The target is a FAS1-like dehydratase domain-containing protein from Pseudomonadota.

Target sequence: MSDEYITEKVRNIIGAQTEWVESTHPVEASEVRRFHQATMDDAPRYWDEQWAATSRYQGLVAPPGFPVHAFRRAAHTPDPLDEMNKPDFDGLSRSFSGLPAVEVPLPRDLNGGYEYELYRYARVGEKVLRQARYKDIVQRDGRSGPMVFVVIEEMYVNEAGEKLLKVTNTQIMR

Starting minibinder sequence: SSSELSEVREAVAIAIASFLGSPGVSSLDVKVRFHNLDDDEDLDIYIRVEFDEETGRLSVDVKVSR

This is the structural model for those sequences.
């Protein structure tokens, strides 16, 4: 496919990845309790310590989205959306998940969806480590003009290096 | 199935959070795969969250596959 926007600079960042970043806090029992009660999810893996201890989980665990929660942007830190909402935003500084900028002059983006793969629930008391990478960056031509698909993969592991969750997101620059 | 309800609830919670975190979209596809660590069987849950601007309706369509 002819790839006007997949320049050598863009091509060179395919496969770029972050360092492993550790969460500042372990998974906390109180946040798990509040979450499963709010969602009315009575699965014993979230609250029944005796059941959980003898289960395949070997202790209380958090719902599958909790690794993502451990890396929420702290209040009063810069919001990446502030740059993208400026009227003169040209798209060139846009980056995802702490990865290098995807220097493509397509200022709008569309969230193309998520794939979540749960391998293991995070245990209460565990810290989580996260690494992101650009899995692929490709151009497609649609009826409305060119689009660049940025595929971002975020891997979450526990301190033992065991996979917890993989999140694949596709962002569409246009 | 009642045995799958917890997984469905978790996947829907993930999909709604993803939709709310995606400003400017009217629809979002989310797939959640639960890998069964001790068995051969995976559970795939496909969720489409869609806001119909004409009607003002938000819909959540869920398909479970084993």
């Amino acid at each position: 496919m002819s790839d006007e926007y997949i320049t050598e600079k863009v091509r060179n960042i395919i496969g770029a990845q972050t360092e492993w970043v550790e969460s500042t806090h372990p998974v906390e029992a109180s946040e798990v309790r509040r979450f499963h009660q709010a969602t009315m999810d009575d699965a014993p893996r979230y609250w029944d310590e005796q059941w959980a201890a003898t289960s395949r989980y070997q202790g209380l665990v958090a719902p599958p989205g909790f690794p993502v929660h451990a890396f929420r942007r702290a209040a009063h830190t810069p919001d990446p959306l502030d740059e993208m909402n400026k009227p003169d935003f040209d798209g060139l500084s846009r980056s995802f998940s702490g990865l290098p900028a995807v220097e493509v002059p397509l200022p709008r983006d569309l969230n193309g969806g998520y794939e979540y793969e749960l391998y293991r629930y995070a245990r209460v008391g565990e810290k989580v480590l996260r690494q992101a990478r650009y899995k692929d960056i490709v151009q497609r031509d649609g009826r409305s003009g060119p689009m660049v698909f940025v595929v971002i993969e975020e891997m979450y592991v526990n301190e033992a290096g065991e996979k917890l969750l993989k999140v694949t997101n596709t962002q569409i620059m246009r | 199935s009642s045995s799958e309800l917890s997984e469905v609830r978790e996947a829907v919670a993930i999909a709604i959070a993803s939709f709310l975190g995606s400003p400017g979209v009217s629809s979002l596809d989310v797939k959640v795969r639960f890998h069964n660590l001790d068995d051969d069987e995976d559970l795939d849950i496909y969720i489409r969250v869609e806001f119909d601007e004409e009607t003002g309706r938000l819909s959540v369509d869920v398909k479970v596959s084993r």

Every structure and outcome here reflects a computed picture of the interface, and none is a laboratory measurement.

Problem: Ile14, in the binder's first helix, rests against target Tyr116. What does Ile14Arg do?

Solution: The mutant ranks about level with the starting design, which remains the incumbent, the best so far. Arginine keeps the Tyr116 contact and hydrogen-bonds to target His69, but binder Ser6 loses its bond to target Arg45, so gains and losses may cancel.

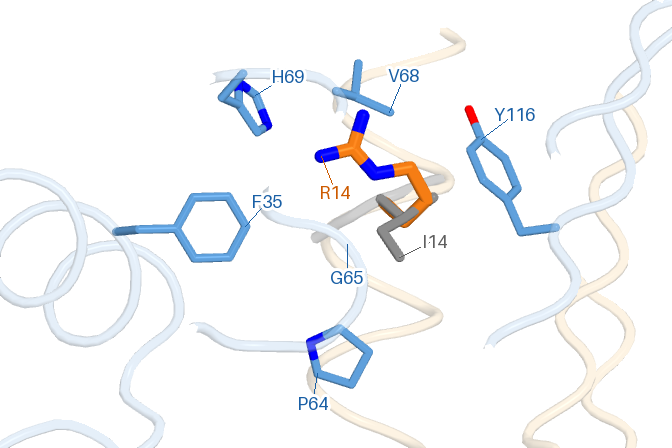
Ile14Arg, with the old side chain gray, the new one orange, and target residues including His69 and Tyr116 blue. The close-ups each come from a single predicted structure, whose polar contacts are dashed; only those that persist from model to model count as bonds in the text.

Problem: Binder loop residue Leu37 only grazes target Arg56 and Tyr119. Does Leu37Val matter?

Solution: Predicted binding is essentially unchanged, and leucine stays. The shorter valine makes no lasting contact, but there was probably little to lose.

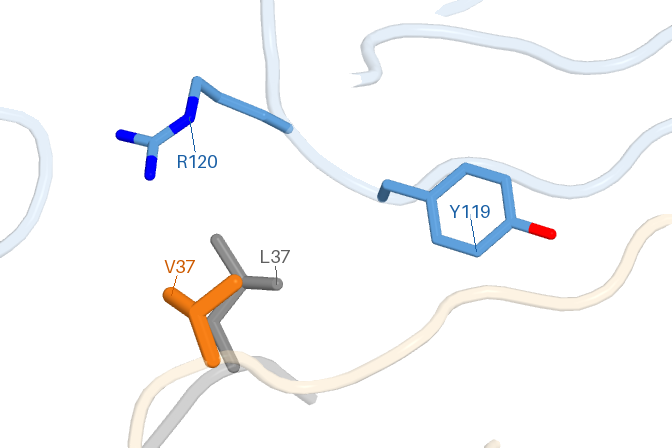
Leu37Val near target Tyr119 and Arg120.

Problem: Binder helix residue Ser6 hydrogen-bonds to target Asp41 and Arg45, while Leu28, in the binder's first strand, touches target Asn111, Gly113 and Tyr114. How do Ser6Tyr and Leu28Phe fare together?

Solution: The mutant ranks lower and is dropped. Tyr6 trades both bonds for contact with target Ala43, and Phe28 retains only Tyr114. Either ring may be too bulky for its site.

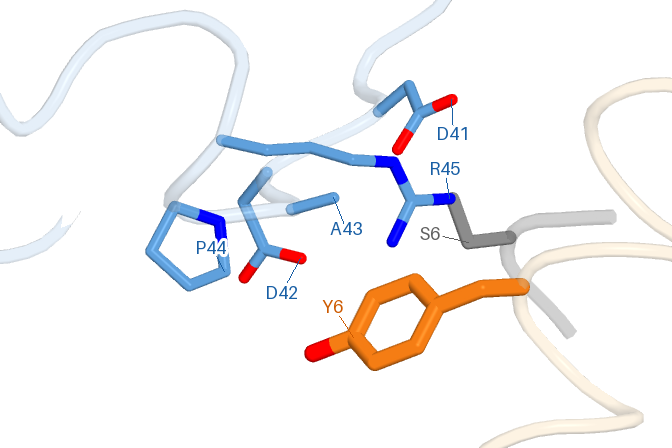
Ser6Tyr beside target Asp41, Ala43 and Arg45.

Problem: Binder strand residue Lys31 pairs its backbone with target Tyr114 and Tyr116 and forms a salt bridge with target Glu115. Binder loop residue Asn36 brushes target Arg56. What follows from Lys31Pro with Asn36Leu?

Solution: This is a far poorer predicted binder, and neither replacement is kept. Pro31 loses the salt bridge and the Tyr114 bond, although Leu36 gains contact with target Pro64 and Leu118 through Tyr121. Proline has no backbone amide hydrogen to donate, so disrupted strand pairing is a plausible cause, but leucine may contribute.

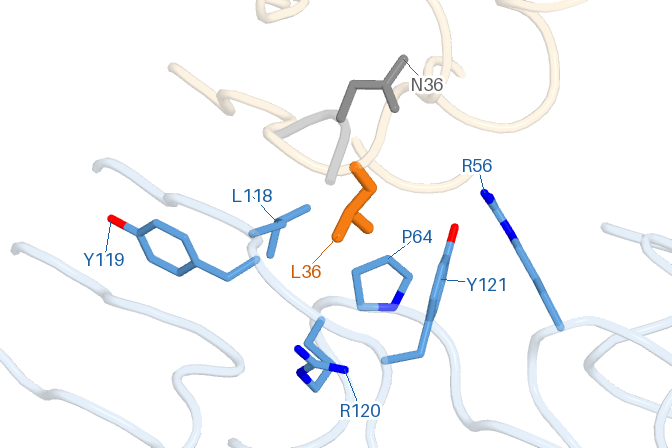
Asn36Leu among target Arg56, Pro64 and Leu118 through Tyr121.

Problem: Phe34, on the binder's strand, lies against target Pro64 and Leu118. What is the effect of Phe34Tyr?

Solution: The ranking hardly moves, so the incumbent stands. Tyrosine touches the same residues, suggesting that the ring does the work and the hydroxyl adds little.

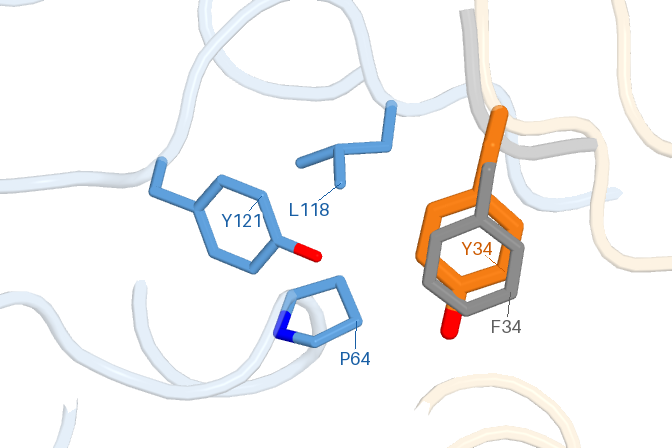
Phe34Tyr with target Pro64, Leu118 and Tyr121.

Problem: Binder helix residue Ala17 has no consistent partner on the target. How does Ala17Glu compare?

Solution: It comes out ahead in the prediction and becomes the incumbent. Glu17 leans on target Phe35 and hydrogen-bonds to target His69, while binder Ala13 also meets Phe35. The longer side chain apparently spans a gap to these helical residues and offers the histidine an acceptor.

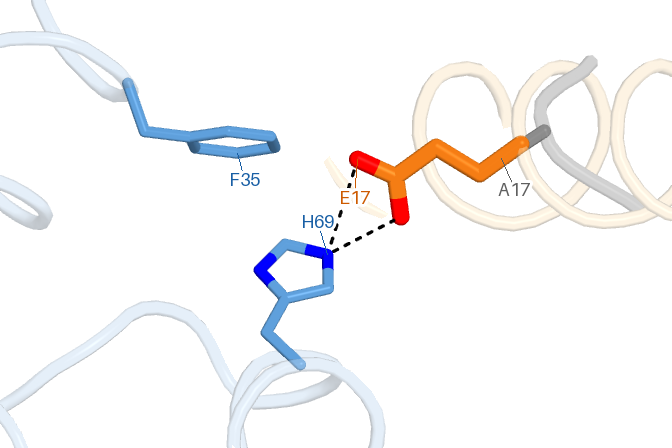
Ala17Glu with target Phe35 and His69.

Problem: In this incumbent, binder loop residue Leu37 makes no persistent target contact. What about Leu37Phe?

Solution: The two designs rank about equally, and leucine is retained. Phe37 lies along target Leu118 through Tyr121, and its backbone bonds to target Arg56. These added contacts leave the flat result unexplained.

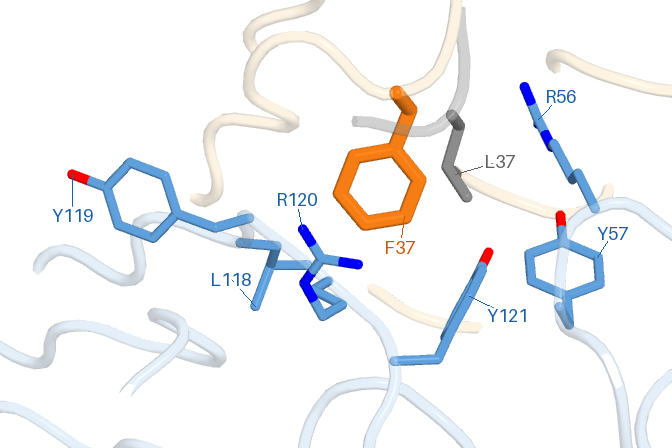
Leu37Phe near target Arg56 and Leu118 through Tyr121.

Problem: Binder helix residue Glu10 forms a salt bridge with target Arg45 and, also on the target, bonds to Tyr46, touches Pro64 and sits near Asp41. What does Glu10Gln change?

Solution: The replacement is predicted to strengthen binding and is carried forward. Gln10 hydrogen-bonds to target Thr39 and Asp41 and nestles against Pro63 and Pro64, while binder Glu7 takes up the Arg45 bridge. The neutral amide probably helps by turning repulsion between two acids into a hydrogen bond.

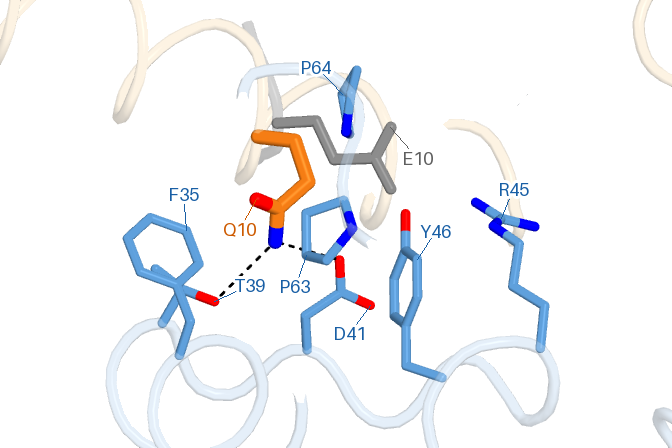
Glu10Gln among target Thr39, Asp41, Arg45 and Pro64.

Problem: Binder helix residue Leu5 has no regular target contact, and binder loop residue Asn36 just reaches target Arg56. Where does Leu5Glu with Asn36Gly rank?

Solution: It ranks higher, and both replacements join the incumbent. Glu5 also lacks a partner, but the Gly36 backbone bonds to Arg56. Binder Leu37 now touches target Tyr119, and binder Asp38 bonds to target Tyr121 and bridges to target Arg45 in place of binder Glu7. Glycine's flexibility may let the loop settle, though neither replacement is tested alone.

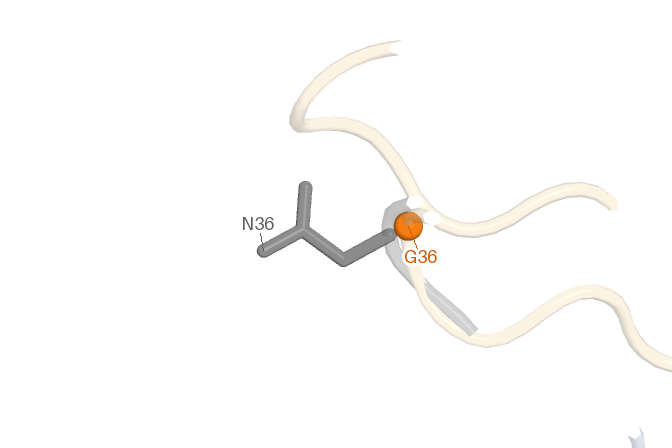
Asn36Gly, with no target residue near enough to be drawn.

Problem: Binder strand residue Arg33 pairs through its backbone with target Tyr116 and Leu118. Does Arg33Thr alter the prediction?

Solution: The result is roughly a tie, and arginine stays. Threonine preserves both bonds and touches target Glu117, so the backbone seems to matter most here.

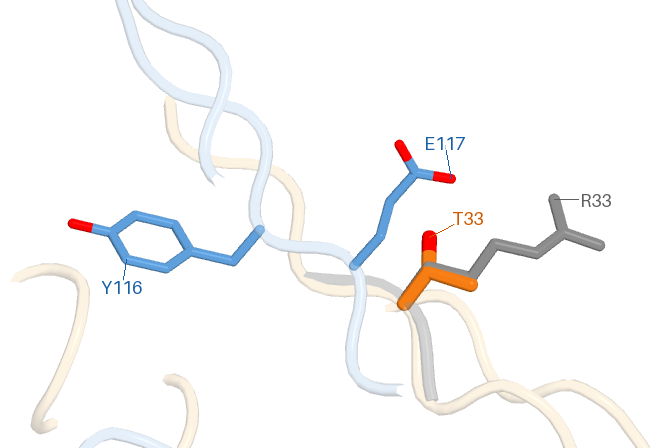
Arg33Thr beside target Tyr116 and Glu117.

Problem: Val30, on the same binder strand, contacts target Tyr114 and Tyr116. How does Val30Phe do?

Solution: It ranks much the same and is not adopted. Phe30 touches only Tyr114, its broader surface perhaps making up for the lost partner.

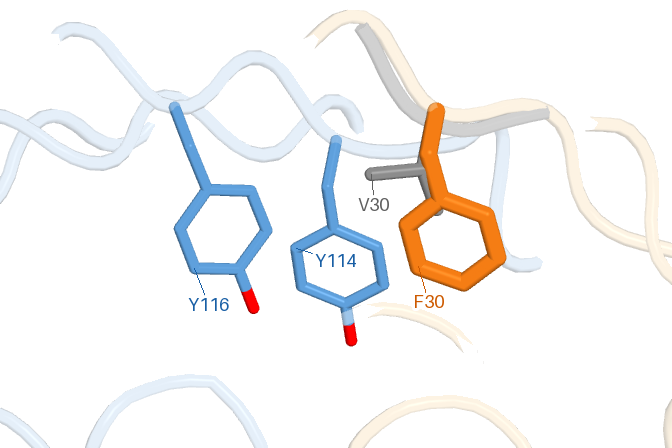
Val30Phe with target Tyr114 and Tyr116.

Problem: Binder helix residue Ser18 sits against target Tyr114 and hydrogen-bonds to target Tyr116. What comes of Ser18Thr?

Solution: Predicted binding holds steady, and serine remains. Threonine keeps both interactions, presumably because it also offers a hydroxyl.

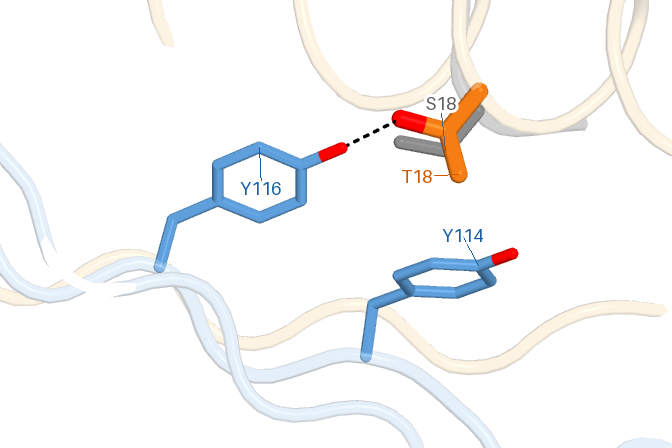
Ser18Thr next to target Tyr114 and Tyr116.

Problem: Binder helix residue Glu17 engages target Phe35 and His69, and the binder's loop backbone at Gly36 bonds to target Arg56. What happens with Glu17Arg and Gly36Ile?

Solution: The mutant comes out behind in the prediction and is set aside. Arg17 has no stable contact, and Ile36 exchanges the Arg56 bond for packing against target Leu118, Tyr119 and Tyr121. Losing the acceptor for His69, stiffening the loop, or both could be responsible.

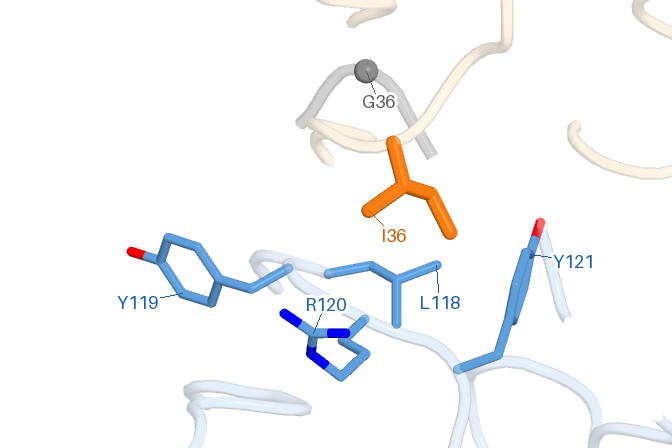
Gly36Ile near target Leu118 through Tyr121.

Problem: Binder helix residue Gln10 bonds to target Thr39 and Asp41 and touches Pro63 and Pro64, while binder strand residue Phe34 meets target Pro64 and Leu118. How does Gln10Trp with Phe34Tyr compare?

Solution: The pair is predicted to weaken binding, so the incumbent stays. Trp10 lies against target Pro64, Gly65, Tyr116 and Leu118 but forms neither hydrogen bond, while Tyr34 keeps the old contacts. Since Phe34Tyr alone is neutral in the starting design, tryptophan is the likelier cause.

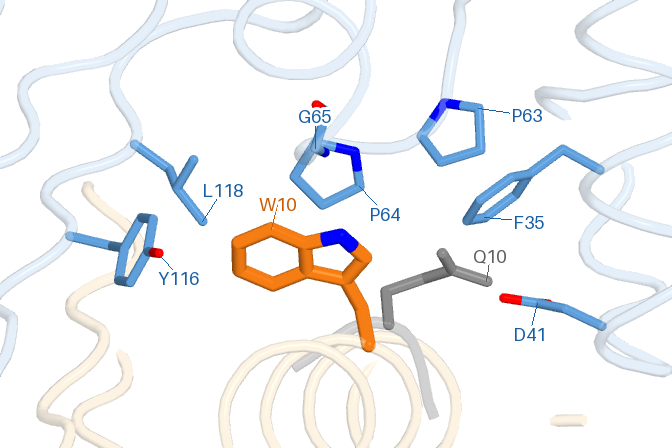
Gln10Trp among target Asp41, Pro64, Gly65, Tyr116 and Leu118.

Problem: Binder helix residue Ser6 bonds to target Asp41 and Arg45, and binder strand residue Lys31 bridges to target Glu115 alongside its backbone pairing. What do Ser6Asn and Lys31Asp do together?

Solution: They give a poorer predicted binder and are discarded. Asn6 only skims Asp41. Asp31 keeps the backbone pairing but puts an acid against Glu115, ending the salt bridge. Either loss could account for the result.

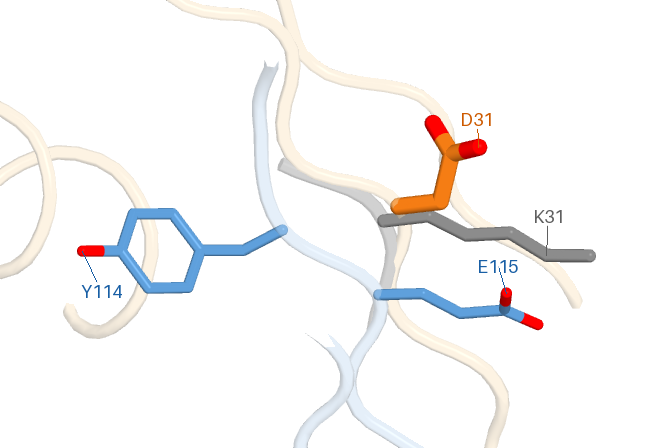
Lys31Asp beside target Tyr114 and Glu115.

Problem: Binder helix residue Arg9 bonds to the target backbone at Thr39 and Met40 and rests on Met40 and Asp41. Does Arg9Lys make a difference?

Solution: The rank is about the same, and arginine is kept. Lysine loses only the Thr39 bond, suggesting that either long, positive side chain serves.

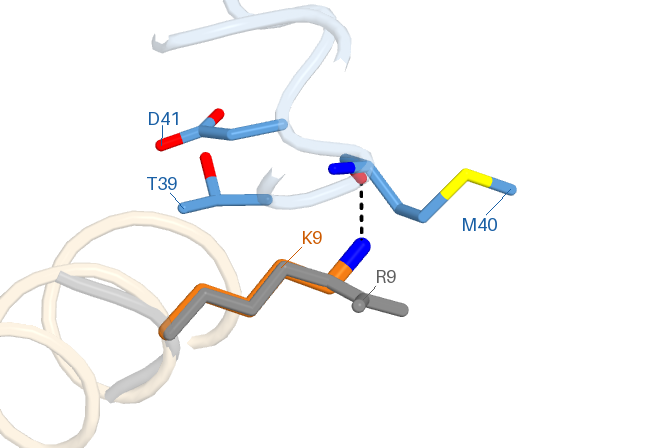
Arg9Lys with target Thr39, Met40 and Asp41.

Problem: Binder helix residue Gln10 still bonds to target Thr39 and Asp41, beside Pro63 and Pro64. How does Gln10Lys fare?

Solution: The mutant ranks lower, leaving glutamine in place. Lys10 bonds to target Tyr121 instead and sits near the positive target Arg45, while binder Ser6 loses its bonds to Asp41 and Arg45. Charge repulsion and a disturbed polar network are the likely reasons.

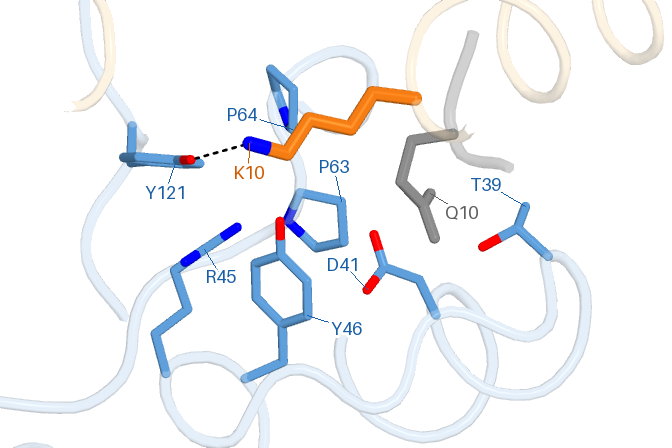
Gln10Lys among target Thr39, Asp41, Arg45 and Tyr121.

The best design of the series carries Leu5Glu, Glu10Gln, Ala17Glu and Asn36Gly. It is a far better predicted binder than the start, with a confidently modelled interface.

Final sequence: SSSEESEVRQAVAIAIESFLGSPGVSSLDVKVRFHGLDDDEDLDIYIRVEFDEETGRLSVDVKVSR

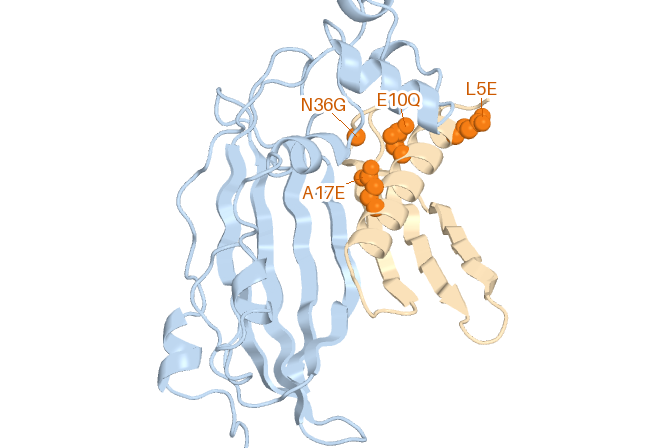
The final complex, with the target pale blue, the binder pale orange, and side chains that differ from the start as orange spheres.

The predictions favor a binder strand, residues 29 to 35, whose backbone pairs with target Tyr114, Tyr116 and Leu118. Along it, they favor a lysine at 31 facing target Glu115, and accept valine or phenylalanine at 30, arginine or threonine at 33, and phenylalanine or tyrosine at 34.

On the binder's helix, the clearest preferences are a neutral amide at 10, near the oppositely charged target Asp41 and Arg45, and glutamate at 17, reaching target Phe35 and His69. Serine at 6, a long positive residue at 9 and a small hydroxyl residue at 18 complete that face. In the binder's loop, glycine at 36 accompanies closer contact by Leu37 and Asp38.

The predictions argue against either charge at binder position 10, and probably tryptophan too. Proline or aspartate at 31, larger residues at 6, phenylalanine at 28, arginine at 17 and branched hydrophobic residues at 36 are also suspect, though each appears only in a double mutant. Extra packing alone, as with phenylalanine at 37, brings no predicted gain.